A binder to this site on a PNKP phosphatase domain-containing protein from Alphaproteobacteria has to deal with chemically mixed ground. Short helices and loops set nonpolar side chains among hydroxyls and charged groups, so the problem is to bury carbon without stripping water from polar atoms and leaving them unpaired. Nothing here was measured experimentally; all structures and binding effects are computational predictions.

Target sequence: MNEELYSQMRKKMFVVFDLDGTLALTAHRAHFLDRPSKEKDWRGFYAACDKDEPCHPIIRTLLALDATGAEIEIWSGRSDEVKDKTVAWLGEHGLSHITIRTRREGDHRPDTVLKTEWLDEGRKPALVFEDRASVVAMWRARGIVCCQVAPGDF

Starting minibinder, 87 residues: SGGDEAEIERLKEAYFQALKDGDEEAQKKIIEAFIKLMEKMIARVKDPAKKKDLEDALQLTKKAYAEKDYEEAVNLVEVMIIILRQN

Modelled complex:
Amino acid sequence: MNEELYSQMRKKMFVVFDLDGTLALTAHRAHFLDRPSKEKDWRGFYAACDKDEPCHPIIRTLLALDATGAEIEIWSGRSDEVKDKTVAWLGEHGLSHITIRTRREGDHRPDTVLKTEWLDEGRKPALVFEDRASVVAMWRARGIVCCQVAPGDF
Amino acid sequence: SGGDEAEIERLKEAYFQALKDGDEEAQKKIIEAFIKLMEKMIARVKDPAKKKDLEDALQLTKKAYAEKDYEEAVNLVEVMIIILRQN
């Protein structure tokens, strides 16, 4: 198999994974958000992300797809105020080579708006893995195959 | 449809104001109004596949509202609006 054909095989399928509730289990930090809307502590919620347990089945699925030559990215509504922790966590779980997109600090728009914007900027994914019902519904309304992982430890 | 579109925009503006004010009771009332408007609009949908997608999203909206997940309920209303505007 020549170099050009092998490269084309690696780009046959573009797959996007969400982070929170999909690759990273977030139940241990859910209490920061278990409050009335104006009392929710989003800063505390994001800051605790370095303690997330990995979702092994989904991480293994990502790595299996990666090994078959799929092009993979992580698209997360997590704030980039914790980007260093996020990058370290990804490295800790074998994902340091995967491109990640995150929310800019101070951007409070819904995940559905952010991910629609990212979709409109570029290449359509062939397959997406998500946990939140609204984001799953958004992908499916855009004609994109979306696998809903179990309603997450959020 | 013109009247429904105007009501969607009115409810969107009211919801953003209720968020700014921290007025949870207003948020709840506006989400209930969105649900009623979506029910009305869905009843008029003729395409069976589109109608099923909307009904599924509506059930998820009601579930989110019942669980007091108001942000998710509003997100799902926005998805229904996207579906309604297709074609």

Each variant was made from the current lead and compared with it, beginning with the starting design. The first mutation was E78Y, and predicted binding improved. The starting design could not be placed on the target with confidence, so no contacts could be assigned to its Glu78. The new Tyr78, on binder helix 4, lay against the target's Pro110 and Val113. An aromatic ring probably suited these nonpolar side chains better than a carboxylate, which is costly to remove from water. This variant became the current lead.

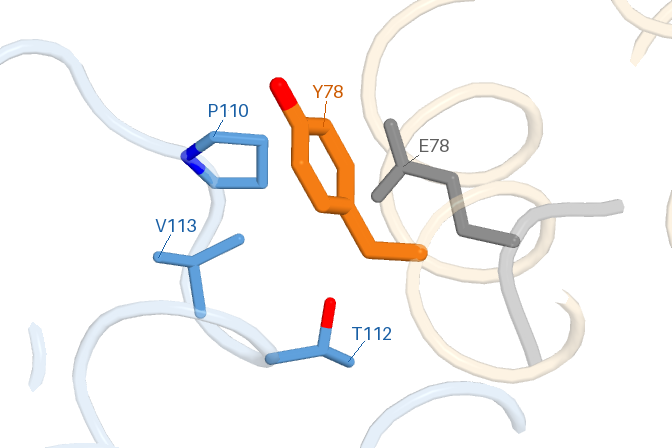
E78Y, with the old side chain in gray, the new one in orange, and target residues Pro110, Thr112 and Val113 in blue. Here and below, any dashes link polar atoms that lie close in one sampled model; the discussion ignores those that don't recur across predictions.

After N75G, the binder was predicted to hold the target more loosely than the current lead did. Asn75, on binder helix 4, had made hydrogen bonds to the target's Ser134 and the backbone of Asp111, while resting against Thr112 and Ser134. Glycine kept only the hydrogen bond from its own backbone to Thr112. The binder's Tyr78, Val79 and Ile82 also lost packing, although its Glu72 gained a hydrogen bond to the backbone of target Ala133. The amide seemed to help seat the helix by pairing with polar groups on separate stretches of the target. Asn75 stayed.

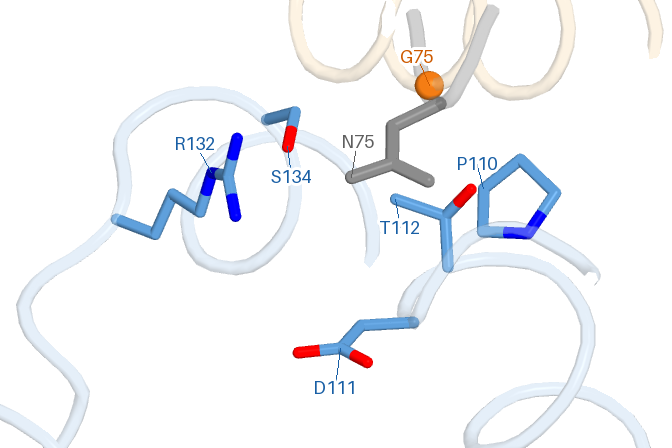
N75G, shown with target residues Pro110, Asp111, Thr112, Arg132 and Ser134.

Adding E71L and L76T together was expected to weaken binding. On binder helix 4, Glu71 had formed a salt bridge with the target's Arg132, though it also sat near the like charge of Asp111, and Leu76 had leaned on target Ser134. The double mutant had no reliable placement, so its contacts could not be read. Either the lost charge pair or the smaller side chain at position 76 could have been responsible, and neither mutation was kept.

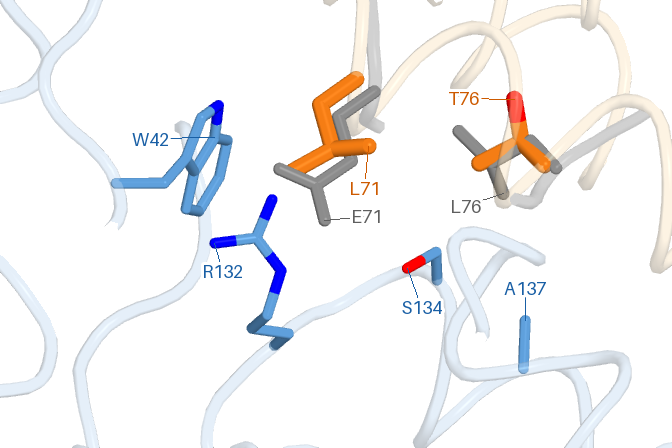
E71L and L76T, shown with target residues Trp42, Arg132, Ser134 and Ala137.

The L76F variant had higher predicted affinity than the current lead. Where leucine had reached only the target's Ser134, phenylalanine covered Ala133 as well. Small residues like these leave a helix surface open, and a flat ring plausibly covered it better. Elsewhere, binder Asn75 rearranged its hydrogen bonds with target Thr112 and binder Ile82 reached target Arg142, while the binder's Tyr78 and Val79 gave up some packing. L76F was carried forward.

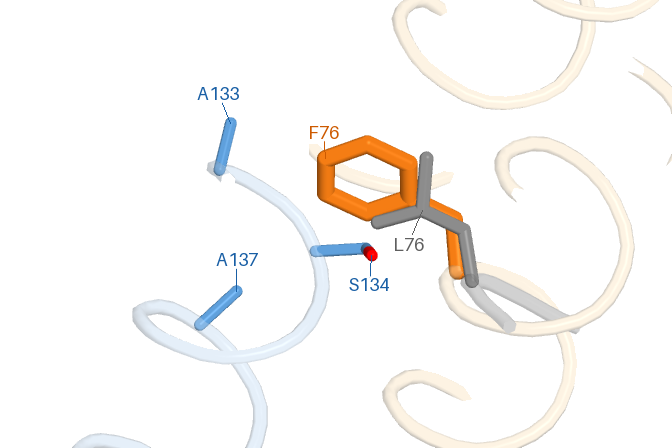
L76F, shown with target residues Ala133, Ser134 and Ala137.

With G22D, computed binding held about level. Position 22, in a binder loop, only grazed the target's Lys38 as either glycine or aspartate. Opposite charges can attract, but no salt bridge appeared, and exposed charge pairs often contribute little in water. The current lead kept Gly22.

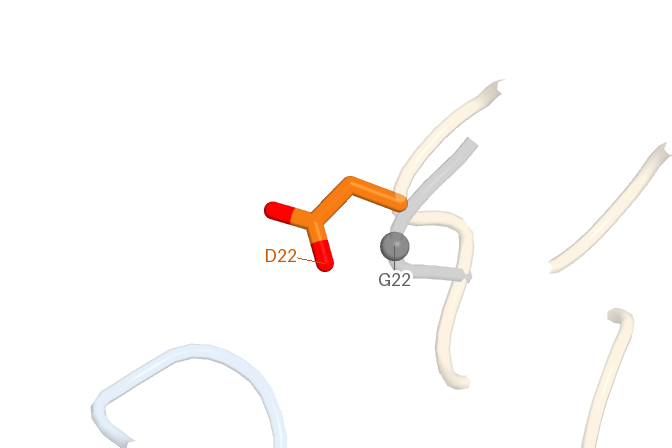
G22D, with no target residue near enough to be drawn.

After V74F, the modelled binder gripped the target far more tightly than the current lead did. Val74, on binder helix 4, had touched only the target's Pro110, whereas Phe74 spanned Pro110 and Val113. Binder Leu19 also came against that proline. Fuller coverage of this nonpolar patch apparently outweighed the loss of a salt bridge from binder Asp69 to target Arg132 and of a hydrogen bond from binder Asn75 to the backbone of target Thr112. V74F joined the current lead.

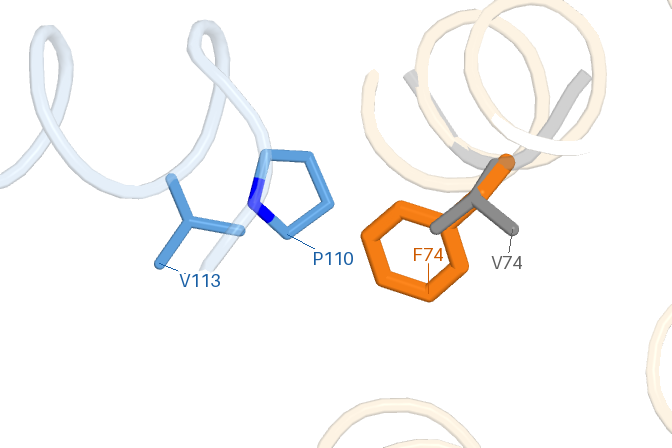
V74F, shown with target residues Pro110 and Val113.

Introducing F74I was predicted to make binding far weaker. Like valine before it, isoleucine met the target's Pro110 but fell short of Val113. On binder helix 1, Phe16 lost its contact with target Val113 and Leu19 its contact with target Pro110, although binder Ile83 picked up target Ala141. The side chains tried at position 74 suggested that being hydrophobic was not enough, and that the reach and flat shape of the ring mattered. Phe74 was retained.

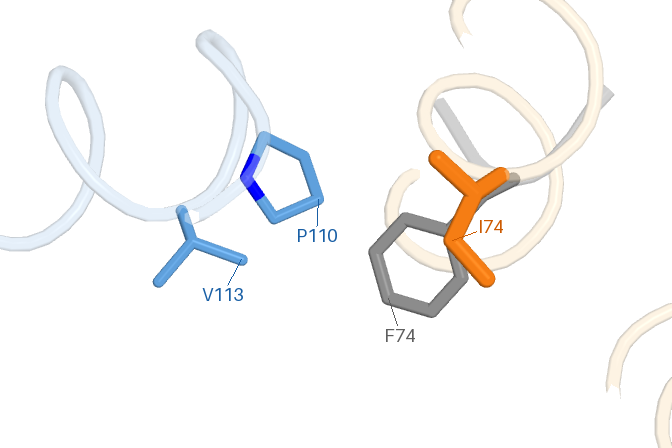
F74I, shown with target residues Pro110 and Val113.

For I82M, computed affinity was lower than that of the current lead. Ile82, toward the end of binder helix 4, had rested on the target's Ala141 and Arg142. Methionine kept Arg142 and exchanged Ala141 for Thr116 and Met138, while binder Ile83 took up the contact with Ala141. These contacts did not explain the decline, though ordering a flexible methionine may have carried a cost. The mutation was dropped.

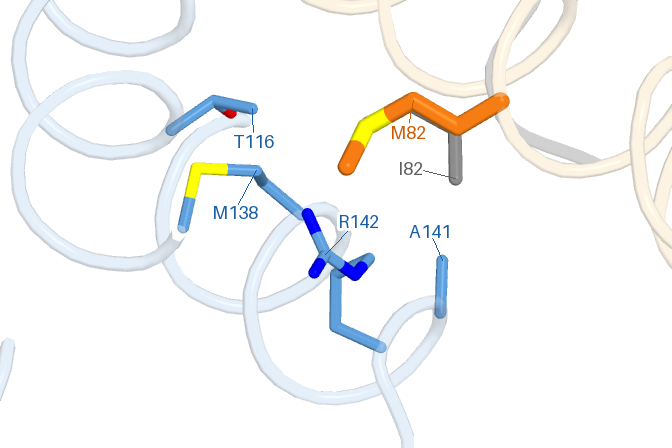
I82M, shown with target residues Thr116, Met138, Ala141 and Arg142.

Y15F and L60Q came as a pair, and predicted binding improved. Position 15, on binder helix 1, only brushed the target's Pro110 with or without its hydroxyl. Position 60, on binder helix 3, had no lasting contact with the target as leucine or glutamine. Binder Asn75 regained its hydrogen bond to the backbone of target Thr112 and lost the one to Ser134. The contacts offered no clear reason for the gain, and neither mutation could be credited alone. Both were carried forward.

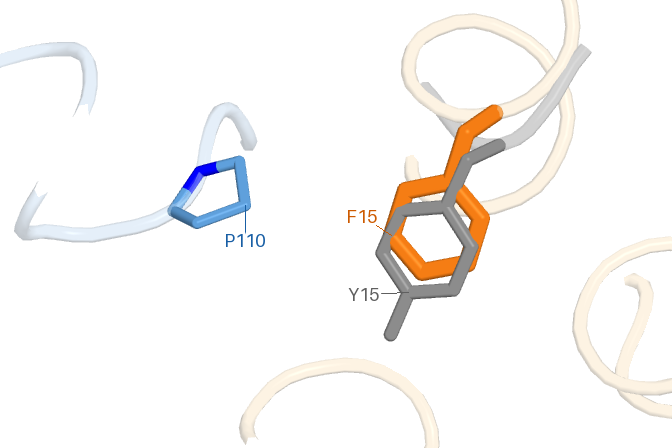
Y15F, shown with target residue Pro110.

After Y78H, the binder was expected to hold on about as tightly as the current lead did. By this stage Tyr78 lay across the target's Thr112, Val113 and Thr116. Histidine preserved that packing and added a hydrogen bond to Thr112. Either polar ring seemed to suit this mix of methyl and hydroxyl groups, and the new hydrogen bond may merely have replaced one to water. Tyr78 remained.

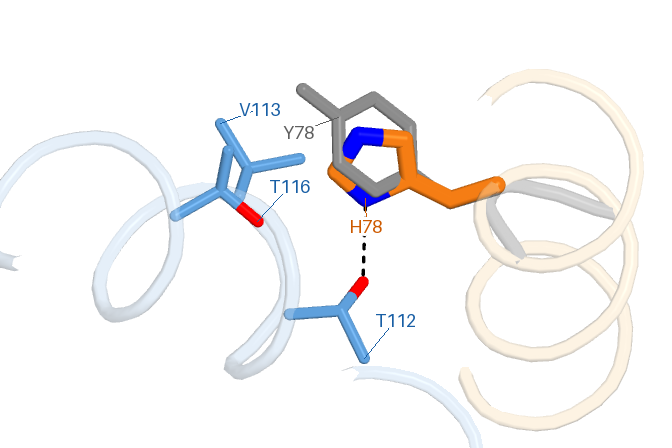
Y78H, shown with target residues Thr112, Val113 and Thr116.

Adding K63R made no appreciable difference to predicted binding. Neither lysine nor arginine at this position on binder helix 3 engaged the target consistently, and the exchange preserved the positive charge, which probably left the interface undisturbed. The current lead was unchanged.

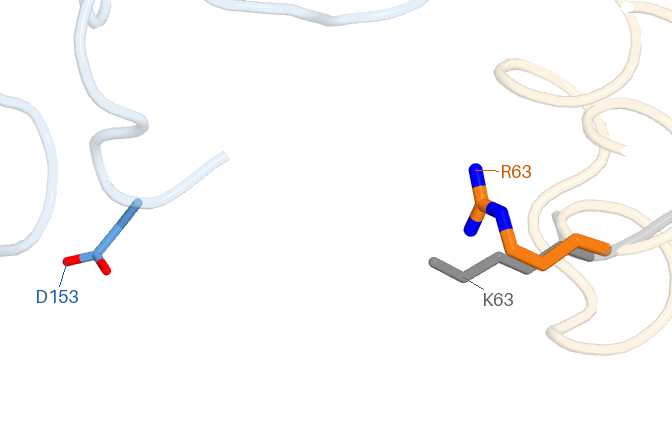
K63R, shown with target residue Asp153.

The L19G variant was similar to the current lead in computed affinity. Leu19, on binder helix 1, had sat against the target's His108 and Pro110, while glycine made only glancing contact with His108. Binder Phe15, however, now settled onto Pro110. That neighbouring ring may have compensated, or the leucine may have contributed little in the first place. L19G was not adopted.

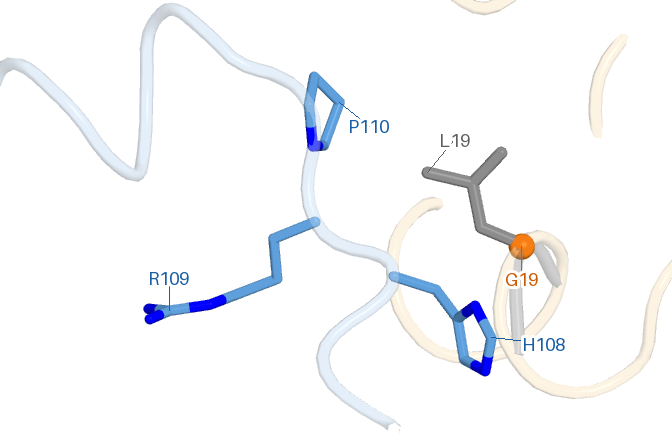
L19G, shown with target residues His108, Arg109 and Pro110.

When F76T and Y78L were made together, predicted binding worsened greatly. Binder Thr76 scarcely reached the target's Ser134, where phenylalanine had covered both Ala133 and Ser134. Binder Leu78 still met the target's Thr112 and Val113 but no longer Thr116. In addition, binder Asn75 traded its hydrogen bond to the backbone of target Thr112 for one to Ser134. Removing both rings probably left helix 4 covering too little of the site, though the share due to each mutation was unknown. Both were discarded.

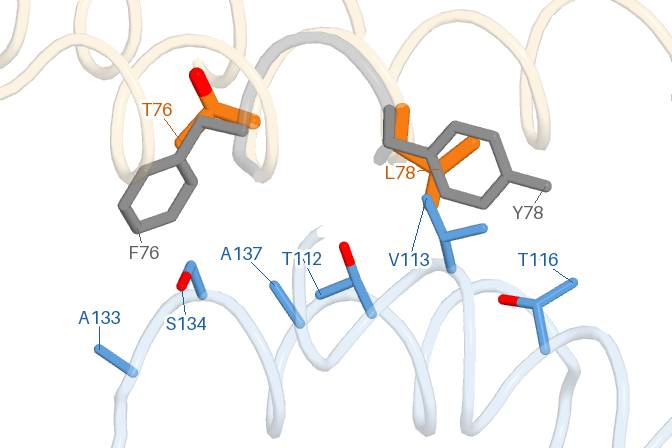
F76T and Y78L, shown with target residues Thr112, Val113, Thr116, Ala133, Ser134 and Ala137.

After F16D, the binder's modelled hold was looser than that of the current lead. Phe16, on binder helix 1, had nestled against the target's Arg109, Pro110 and Val113. Aspartate only skimmed Arg109 and formed no salt bridge with it, and binder Leu19 lost contact with target His108. A nearby opposite charge appeared to be a poor substitute for the packing of the ring. Phe16 stayed.

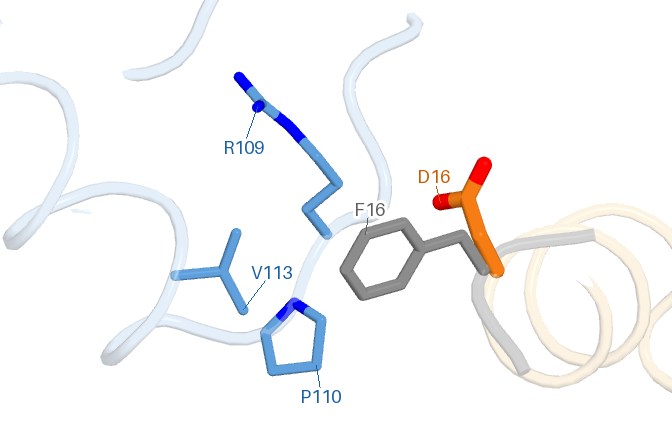
F16D, shown with target residues Arg109, Pro110 and Val113.

Introducing F16S was expected to weaken binding as well. Serine made no persistent contact with the target, and the binder's Leu19 and Lys20 both came away from target His108. Because a neutral replacement also fared worse, the missing ring was a likelier explanation for both results at position 16 than the charge of aspartate. F16S was set aside.

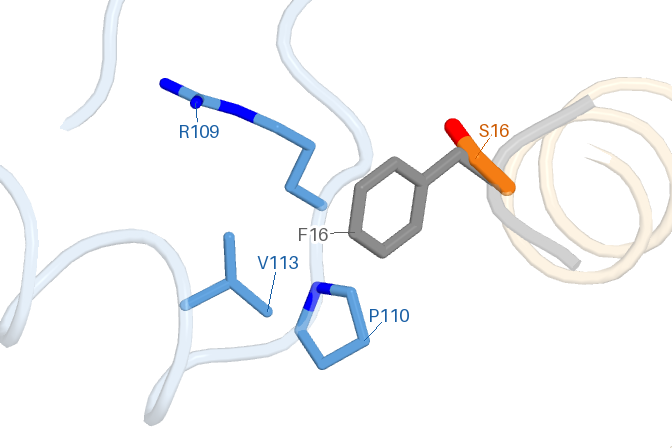
F16S, shown with target residues Arg109, Pro110 and Val113.

The best design overall carried E78Y, L76F, V74F, Y15F and L60Q. It was predicted to bind far better than the starting design, and its interface was modelled with confidence.

Final sequence: SGGDEAEIERLKEAFFQALKDGDEEAQKKIIEAFIKLMEKMIARVKDPAKKKDLEDALQQTKKAYAEKDYEEAFNFVYVMIIILRQN

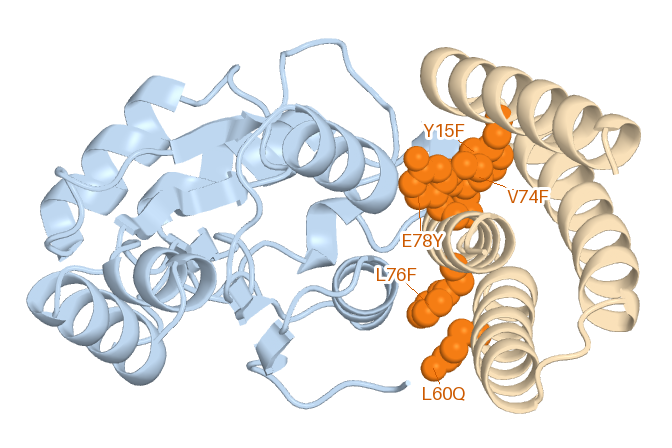
The whole final complex, with the target in pale blue, the binder in pale orange, and side chains that differ from the start as orange spheres.

The predictions favored a binder that laid aromatic rings over the target's small side chains, mostly from helix 4. Phenylalanines at binder positions 74 and 16 covered the target's Pro110 and Val113, and another at 76 covered its Ala133 and Ser134. At binder position 78, tyrosine or histidine suited the target's Thr112, Val113 and Thr116. Among these rings, binder Asn75 supplied hydrogen bonds to target Thr112, and isoleucine was preferred to methionine at 82. The final model also paired binder Glu72 with target Arg132 and set binder Val79 against target Ala137 and Met138, though neither position was varied.

The predictions disfavored valine or isoleucine at binder position 74, small polar residues at 16, glycine at 75 and glutamate at 78. Threonine at 76 appeared only in poorer variants, but was never tried alone. The mutations at 19, 22 and 63 changed little, so the models put the priority on keeping the rings and the hydrogen-bonding amide among them.